User: The target is a HotDog ACOT-type domain-containing protein from Planctomycetota: MSSQSSDPTLISTTHLVKSEDLNHHQTLYAGRCTEWCVQMAYIAAENCFDEARPVVFMSIRSLSMRTPARLGEILRFEGRVDYIGESTIGIKVDAWKLQPKDDPKPVATGTFLFCTVDEQGRAEPHGLPALAGASSASQRRWKQDDLAVGRSPA

The starting design is a 66-residue minibinder: FDIKEELVESIEEFIELAKGNEKIRKELEELLEKVKQRPTMNNLAFVQRVQSRFLSLIIQYFRDNQ

Folding the sequences together gives this model.
Amino acid sequence: MSSQSSDPTLISTTHLVKSEDLNHHQTLYAGRCTEWCVQMAYIAAENCFDEARPVVFMSIRSLSMRTPARLGEILRFEGRVDYIGESTIGIKVDAWKLQPKDDPKPVATGTFLFCTVDEQGRAEPHGLPALAGASSASQRRWKQDDLAVGRSPA
Amino acid sequence: FDIKEELVESIEEFIELAKGNEKIRKELEELLEKVKQRPTMNNLAFVQRVQSRFLSLIIQYFRDNQ
């Protein structure tokens, strides 16, 4: 319950950028940041259920890296449910670097699709209620198969 | 919803993204063939191994291309 947000579906993680996380330009590897985004998304998907149950990563629907992160910076990742299908859950992740004297600066954003599965590994309806305020356009975006990967806008 | 079809499609999409990284592309193609060769995905441990391998390759792809 100690999230940085009052939204009950919003949860977060934090990561310190360490020397082993850096590329030869002394910035956080995009792969490490991606790993942290997926971990946040998994946690958010599991948080939909009172008891842990199998969810399977299906795809990255979008991923955009905005600002480089450097040694010693602290990143906050926030995940929230953005799509509810019958057996699928779509999670939007936003990541920021925390700045002691300024507003957090955006580092990455992405959308990640998961599927709930039974003990046999087959897709299984999860029984979650429809997402409040979801639009037909939003649902169509999640059902599109186009992968979008980009760097931060200038 | 067919989890095999969805995993195949997801892996195929990422193979197209990874065209510039021959090592990752080959490993993704090997994974894809393992999934395609099975008549069903009715084995939770196998499904979890496939998604774990897929994620590992995605992470490595982004590491290699920075």

How does it sit?

Advisor: The binder's first helix lies against target M58, while its third runs past target V56 and F57 toward A30 and G31. Binder N43 and L44 form backbone hydrogen bonds with target Q120. Structures and outcomes here are all computed, not measured. Each trial mutates the parent, the best design so far.

User: Binder F62 touches target A30, T34 and L63. Is F62L predicted to be affinity-enhancing, affinity-reducing or neutral?

Advisor: Strongly affinity-reducing, as modelled. Leucine keeps target A30 and T34 but loses L63, and binder S10 and F54 also lose contacts. In this parent, the smaller side chain probably leaves space unfilled.

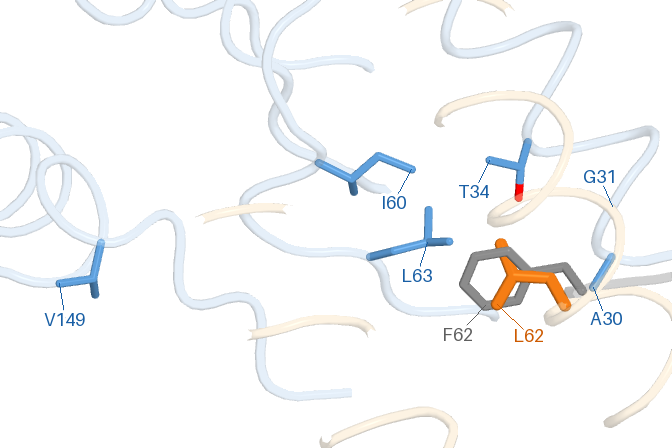
F62L near target A30, T34 and L63, with the old side chain gray, the new orange and target residues blue. Each close-up shows one of several predicted models, with close polar atoms joined by dashes; a bond that most other predictions lack is treated as absent in the text.

User: Binder R63 rests against target Y29. Does R63N improve predicted binding, or is it a liability?

Advisor: It improves predicted binding and enters the parent. Asparagine keeps target Y29 and adds a hydrogen bond to the G31 backbone, which a short polar side chain seems well placed to reach.

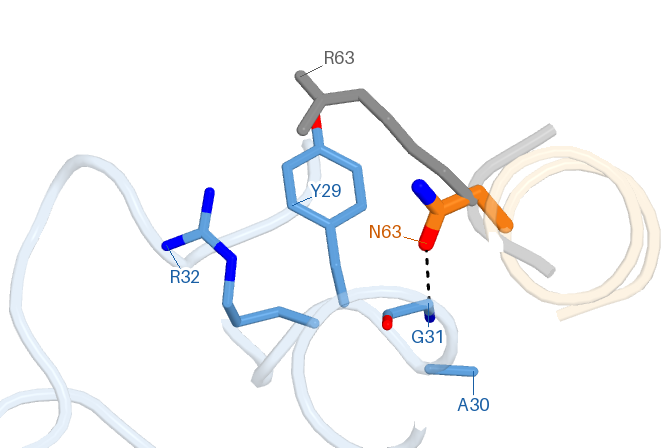
R63N near target Y29 and G31.

User: Binder L7 contacts target M58. Judge L7K: does predicted binding drop?

Advisor: Yes, it drops. The binder shifts, lysine hydrogen-bonds to the backbone of target R61, and binder F1 leaves target T88 and C115. A charged group probably suits greasy M58 poorly.

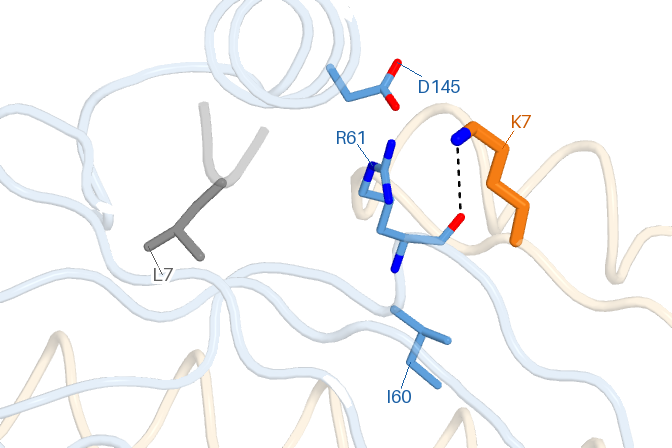
L7K near target I60 and R61, with the old binder laid onto the new pose.

User: Binder I3 also touches target M58. Suppose I3P were present: would we expect a poorer binder?

Advisor: No, about as good as before. Proline touches target M58 and A123, and binder E6 gains a hydrogen bond to target S59 while binder L44 loses its bond to Q120. These may offset each other, so the parent stays.

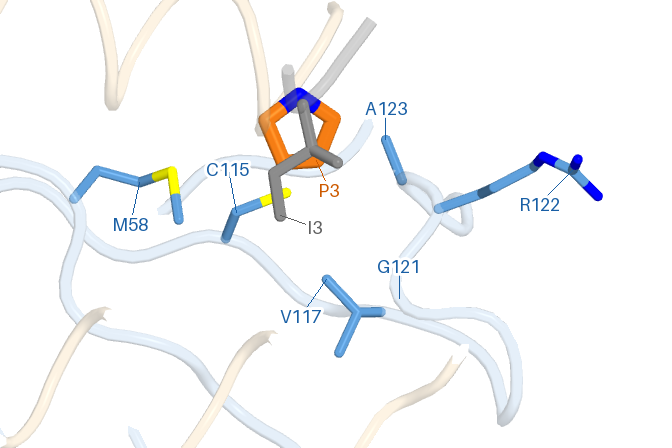
I3P near target M58 and A123.

User: Binder E13 forms a salt bridge with target R61 and contacts L147, near like-charged D146. Binder N42 touches target R122, and binder L44 meets target P54 and E119 through G121. How is E13M with N42D and L44V classified?

Advisor: As strongly affinity-reducing in the prediction. M13 touches target D146 and L147 without the salt bridge, D42 only grazes Q120, and V44 keeps just G121. Loosening the hold on that target loop may be costly, but no single mutation can be blamed.

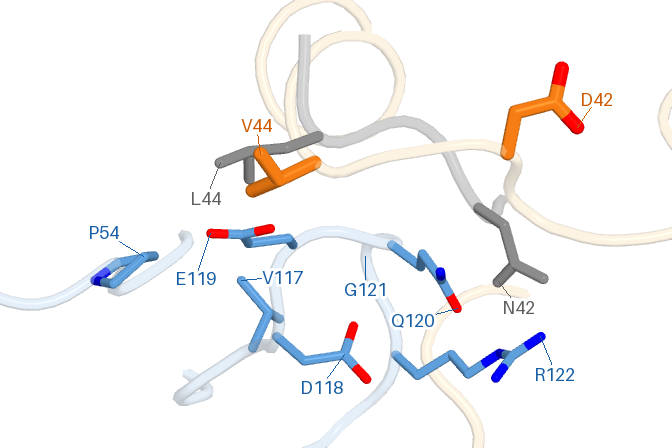
L44V and N42D near target P54, Q120, G121 and R122.

User: Binder Q51 touches target V56 and F57, hydrogen-bonding to the latter's backbone. With E13 and L44 placed as before, does combining E13R, L44T and Q51Y help or hurt?

Advisor: It's a severe predicted liability. The binder cannot be placed reliably, so there are no new contacts to explain it. Disturbing several polar anchors together may be too much.

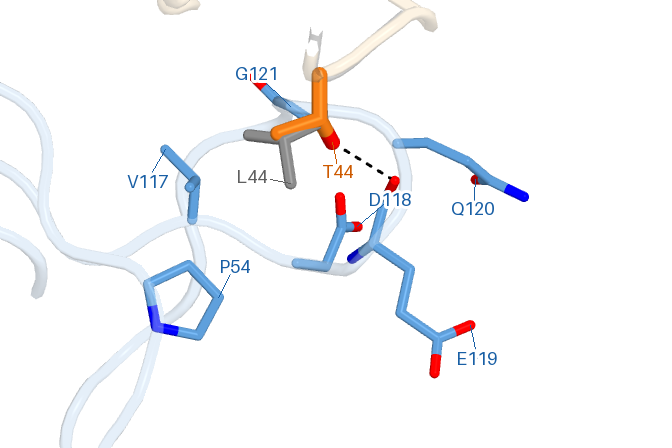
L44T near target P54, E119, Q120 and G121.

User: Binder I59 lies against target G31 and E35. Does predicted binding drop with I59F?

Advisor: No, it climbs, and the parent takes F59. The ring keeps those contacts and adds target T34 and V38, probably covering this helix face more fully.

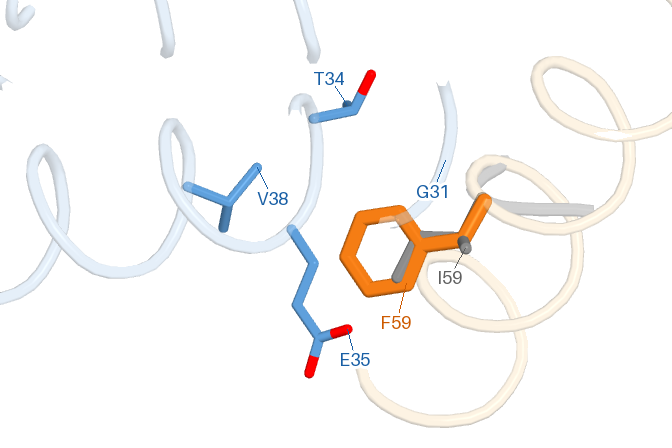
I59F near target G31, T34, E35 and V38.

User: Binder I24, in the second helix, has no consistent target contact. Would I24V make a poorer binder?

Advisor: No, it is predicted to be about as good. Valine also stays off the interface, where losing a methyl group apparently matters little. The parent keeps I24.

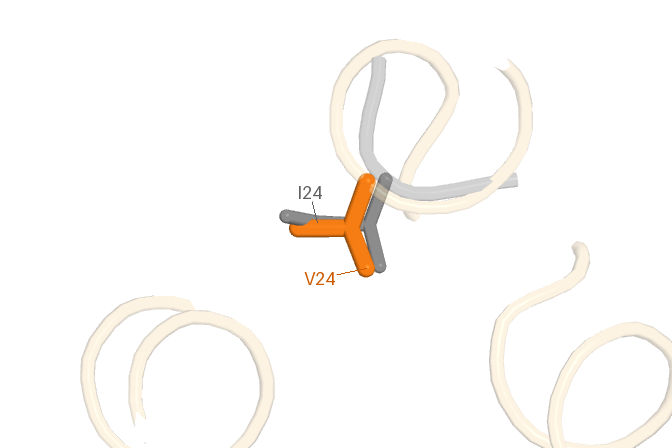
I24V, with no target residue close enough to draw.

User: Binder L7 touches target M58, N42 touches target R122, and N63 meets target Y29 and the G31 backbone. How would you classify L7F with N42D and N63S?

Advisor: Neutral for predicted affinity, leaving the parent unchanged. F7 touches target M58 and V56, D42 stays against R122, and S63 preserves both the Y29 contact and the G31 hydrogen bond. Serine seems able to stand in for asparagine, though opposing effects could be hidden.

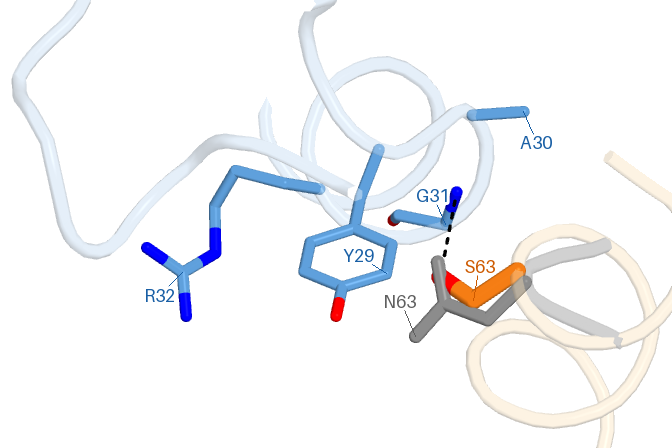
N63S near target Y29 and G31.

User: In this parent, binder I3 touches target M58, C115, V117 and A123. Is I3V an improvement or a liability?

Advisor: Neither; it's predicted to be neutral and is not kept. Valine touches only target R122 and A123. Together with the proline result, this suggests a forgiving position.

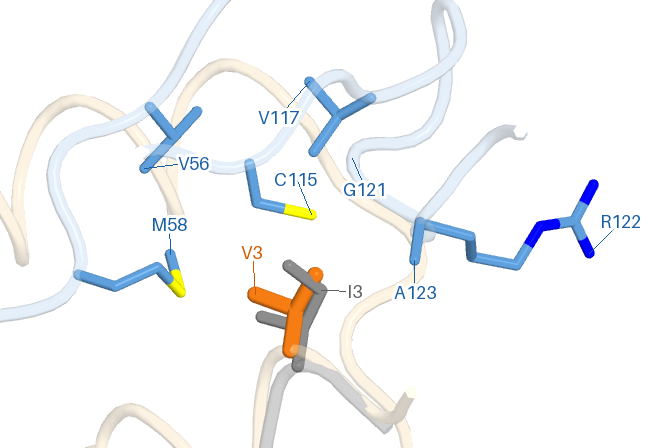
I3V near target M58, R122 and A123.

User: Binder N63 touches target Y29 and hydrogen-bonds to the G31 backbone. Judge N63V: does predicted binding fall?

Advisor: Yes, steeply. Valine keeps target Y29 but cannot make that side-chain bond. Binder F59 also loses target G31, and binder Q66 loses its hydrogen bond to target N23. The bond that asparagine and serine share probably helps seat this end of the helix.

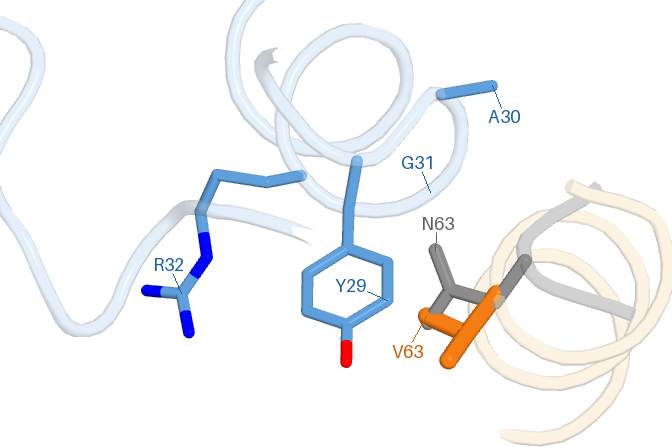
N63V near target Y29 and G31.

User: Binder N42 leans on target R122. Suppose N42D came alone: would the binder be poorer?

Advisor: No, about as good in the prediction, so N42 stays. Aspartate adds a salt bridge with target R122, but charge pairs often gain little when water competes for them, which may apply here.

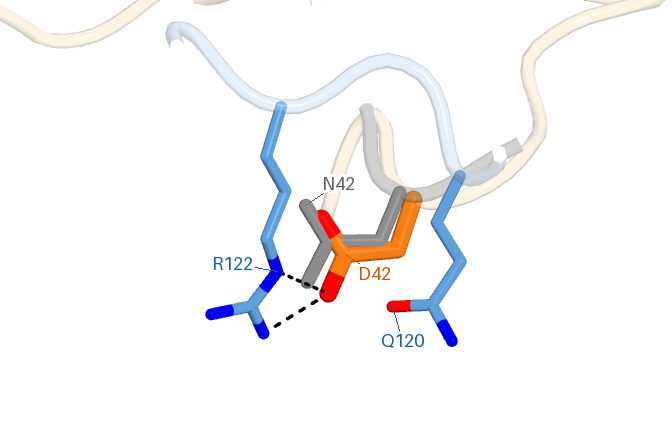
N42D near target Q120 and R122.

User: Binder E13 now sits near the like charge of target D146. How does E13V classify?

Advisor: Neutral, as computed, and it is not carried forward. Valine removes the like-charge pairing and touches target L147, while binder L17 loses target V149. Any relief may be small or cancelled out.

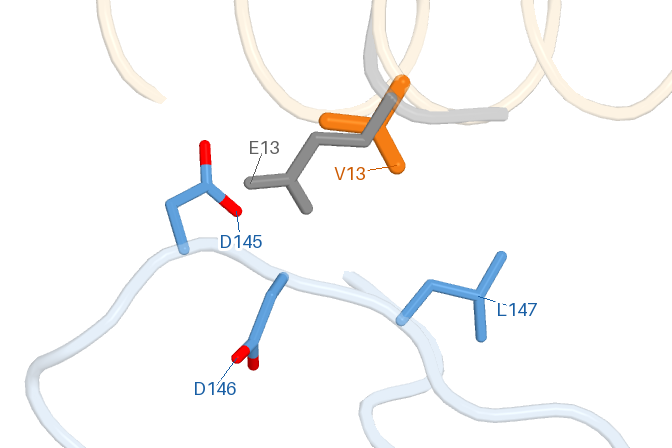
E13V near target D146 and L147.

User: Binder S10 hydrogen-bonds to the backbone of target M58. Does S10Q improve binding or detract from it?

Advisor: It's a predicted liability. Glutamine touches and hydrogen-bonds to target S59 instead, while binder F1 loses target M58 and binder I58 loses target I60. The longer side chain may crowd the target strand.

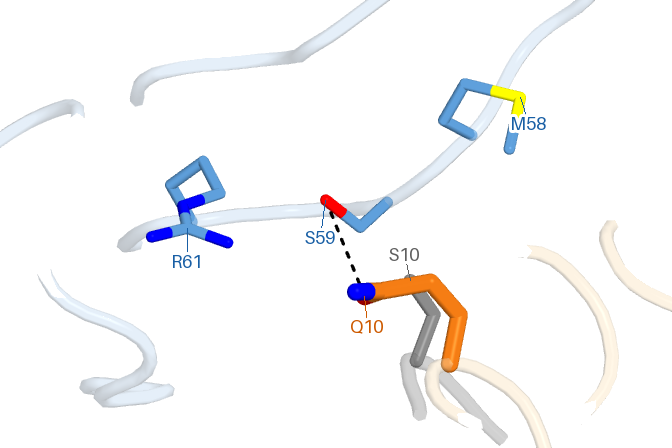
S10Q near target M58 and S59.

User: Binder L7 touches target M58, F14 touches target L147, and F62 meets target A30, T34, L63 and V149. Does predicted binding drop with L7Y, F14W and F62L together?

Advisor: No, it climbs, and all three enter the parent. Y7 keeps target M58 and hydrogen-bonds to the F57 backbone, although binder S10 loses its backbone partner. W14 spans target I60, L147 and V149, while L62 touches target A30, G31, T34 and L63.

F62L alone did badly in an earlier parent. Tryptophan may now fill space near target V149 that the smaller leucine vacates, but F59 and N63 have also arrived since, and no mutation here can take the credit alone.

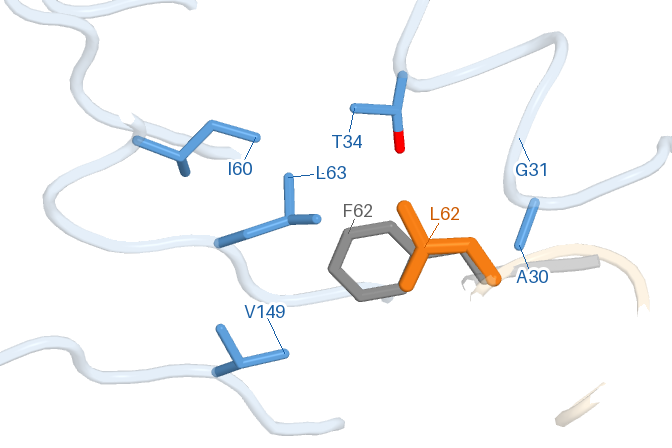
F62L near target A30, G31, T34, L63 and V149.

User: Binder S10 now just brushes target M58 and S59, and binder L55 touches target V38 and F57. Binder Q66 rests against target Y29 and A30, hydrogen-bonding to N23 and the L28 and A30 backbones. Would S10N with L55F and Q66F make a poorer binder?

Advisor: Yes, a poorer one is predicted. N10 touches target S59, and F55 keeps the same partners. F66 gives up glutamine's hydrogen bonds and reaches target M65 and V149 through R151, bonding to R151 through its own backbone. Binder L44 also loses its bond to target Q120. The lost polar anchors may outweigh the added packing, though the mutations cannot be separated.

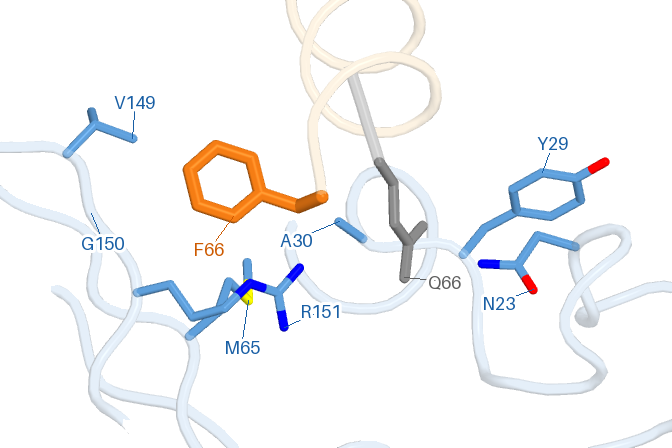
Q66F near target N23, A30, M65 and R151.

User: Which design is best overall?

Advisor: The one carrying L7Y, F14W, I59F, F62L and R63N. It has a confidently modelled interface and is predicted to bind far better than the start: FDIKEEYVESIEEWIELAKGNEKIRKELEELLEKVKQRPTMNNLAFVQRVQSRFLSLIFQYLNDNQ

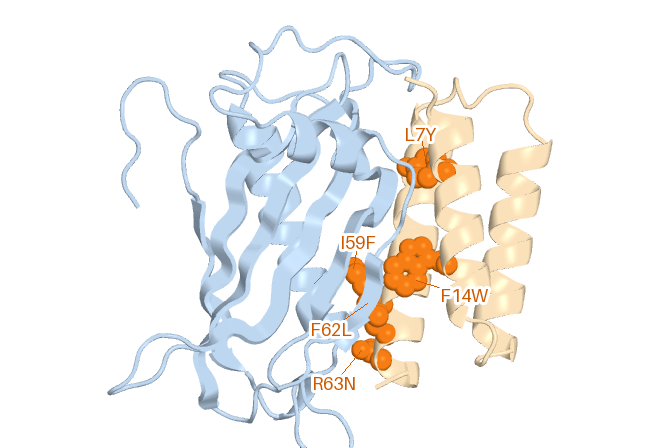
The whole final complex, with the target pale blue, the binder pale orange and side chains that differ from the start as orange spheres.

User: What does this target want from a binder?

Advisor: The predictions favor broad hydrophobic contact held by hydrogen bonds to the target backbone. The clearest preferences are phenylalanine at binder 59, against the target helix from G31 to V38, and a short polar residue at 63 that bonds to target G31. Y7 beside target F57 and M58, W14 against target I60, L147 and V149, and L62 are favored as a set.

They also favor keeping S10 small and retaining L44 at target Q120, Q51 at target F57 and Q66 at target N23, though the evidence for those last three comes from combined mutations. Binder positions 3, 13, 24 and 42 tolerate the single changes tried, without gain. Avoid lysine at 7, glutamine at 10, valine at 63, and shrinking F62 without compensating changes.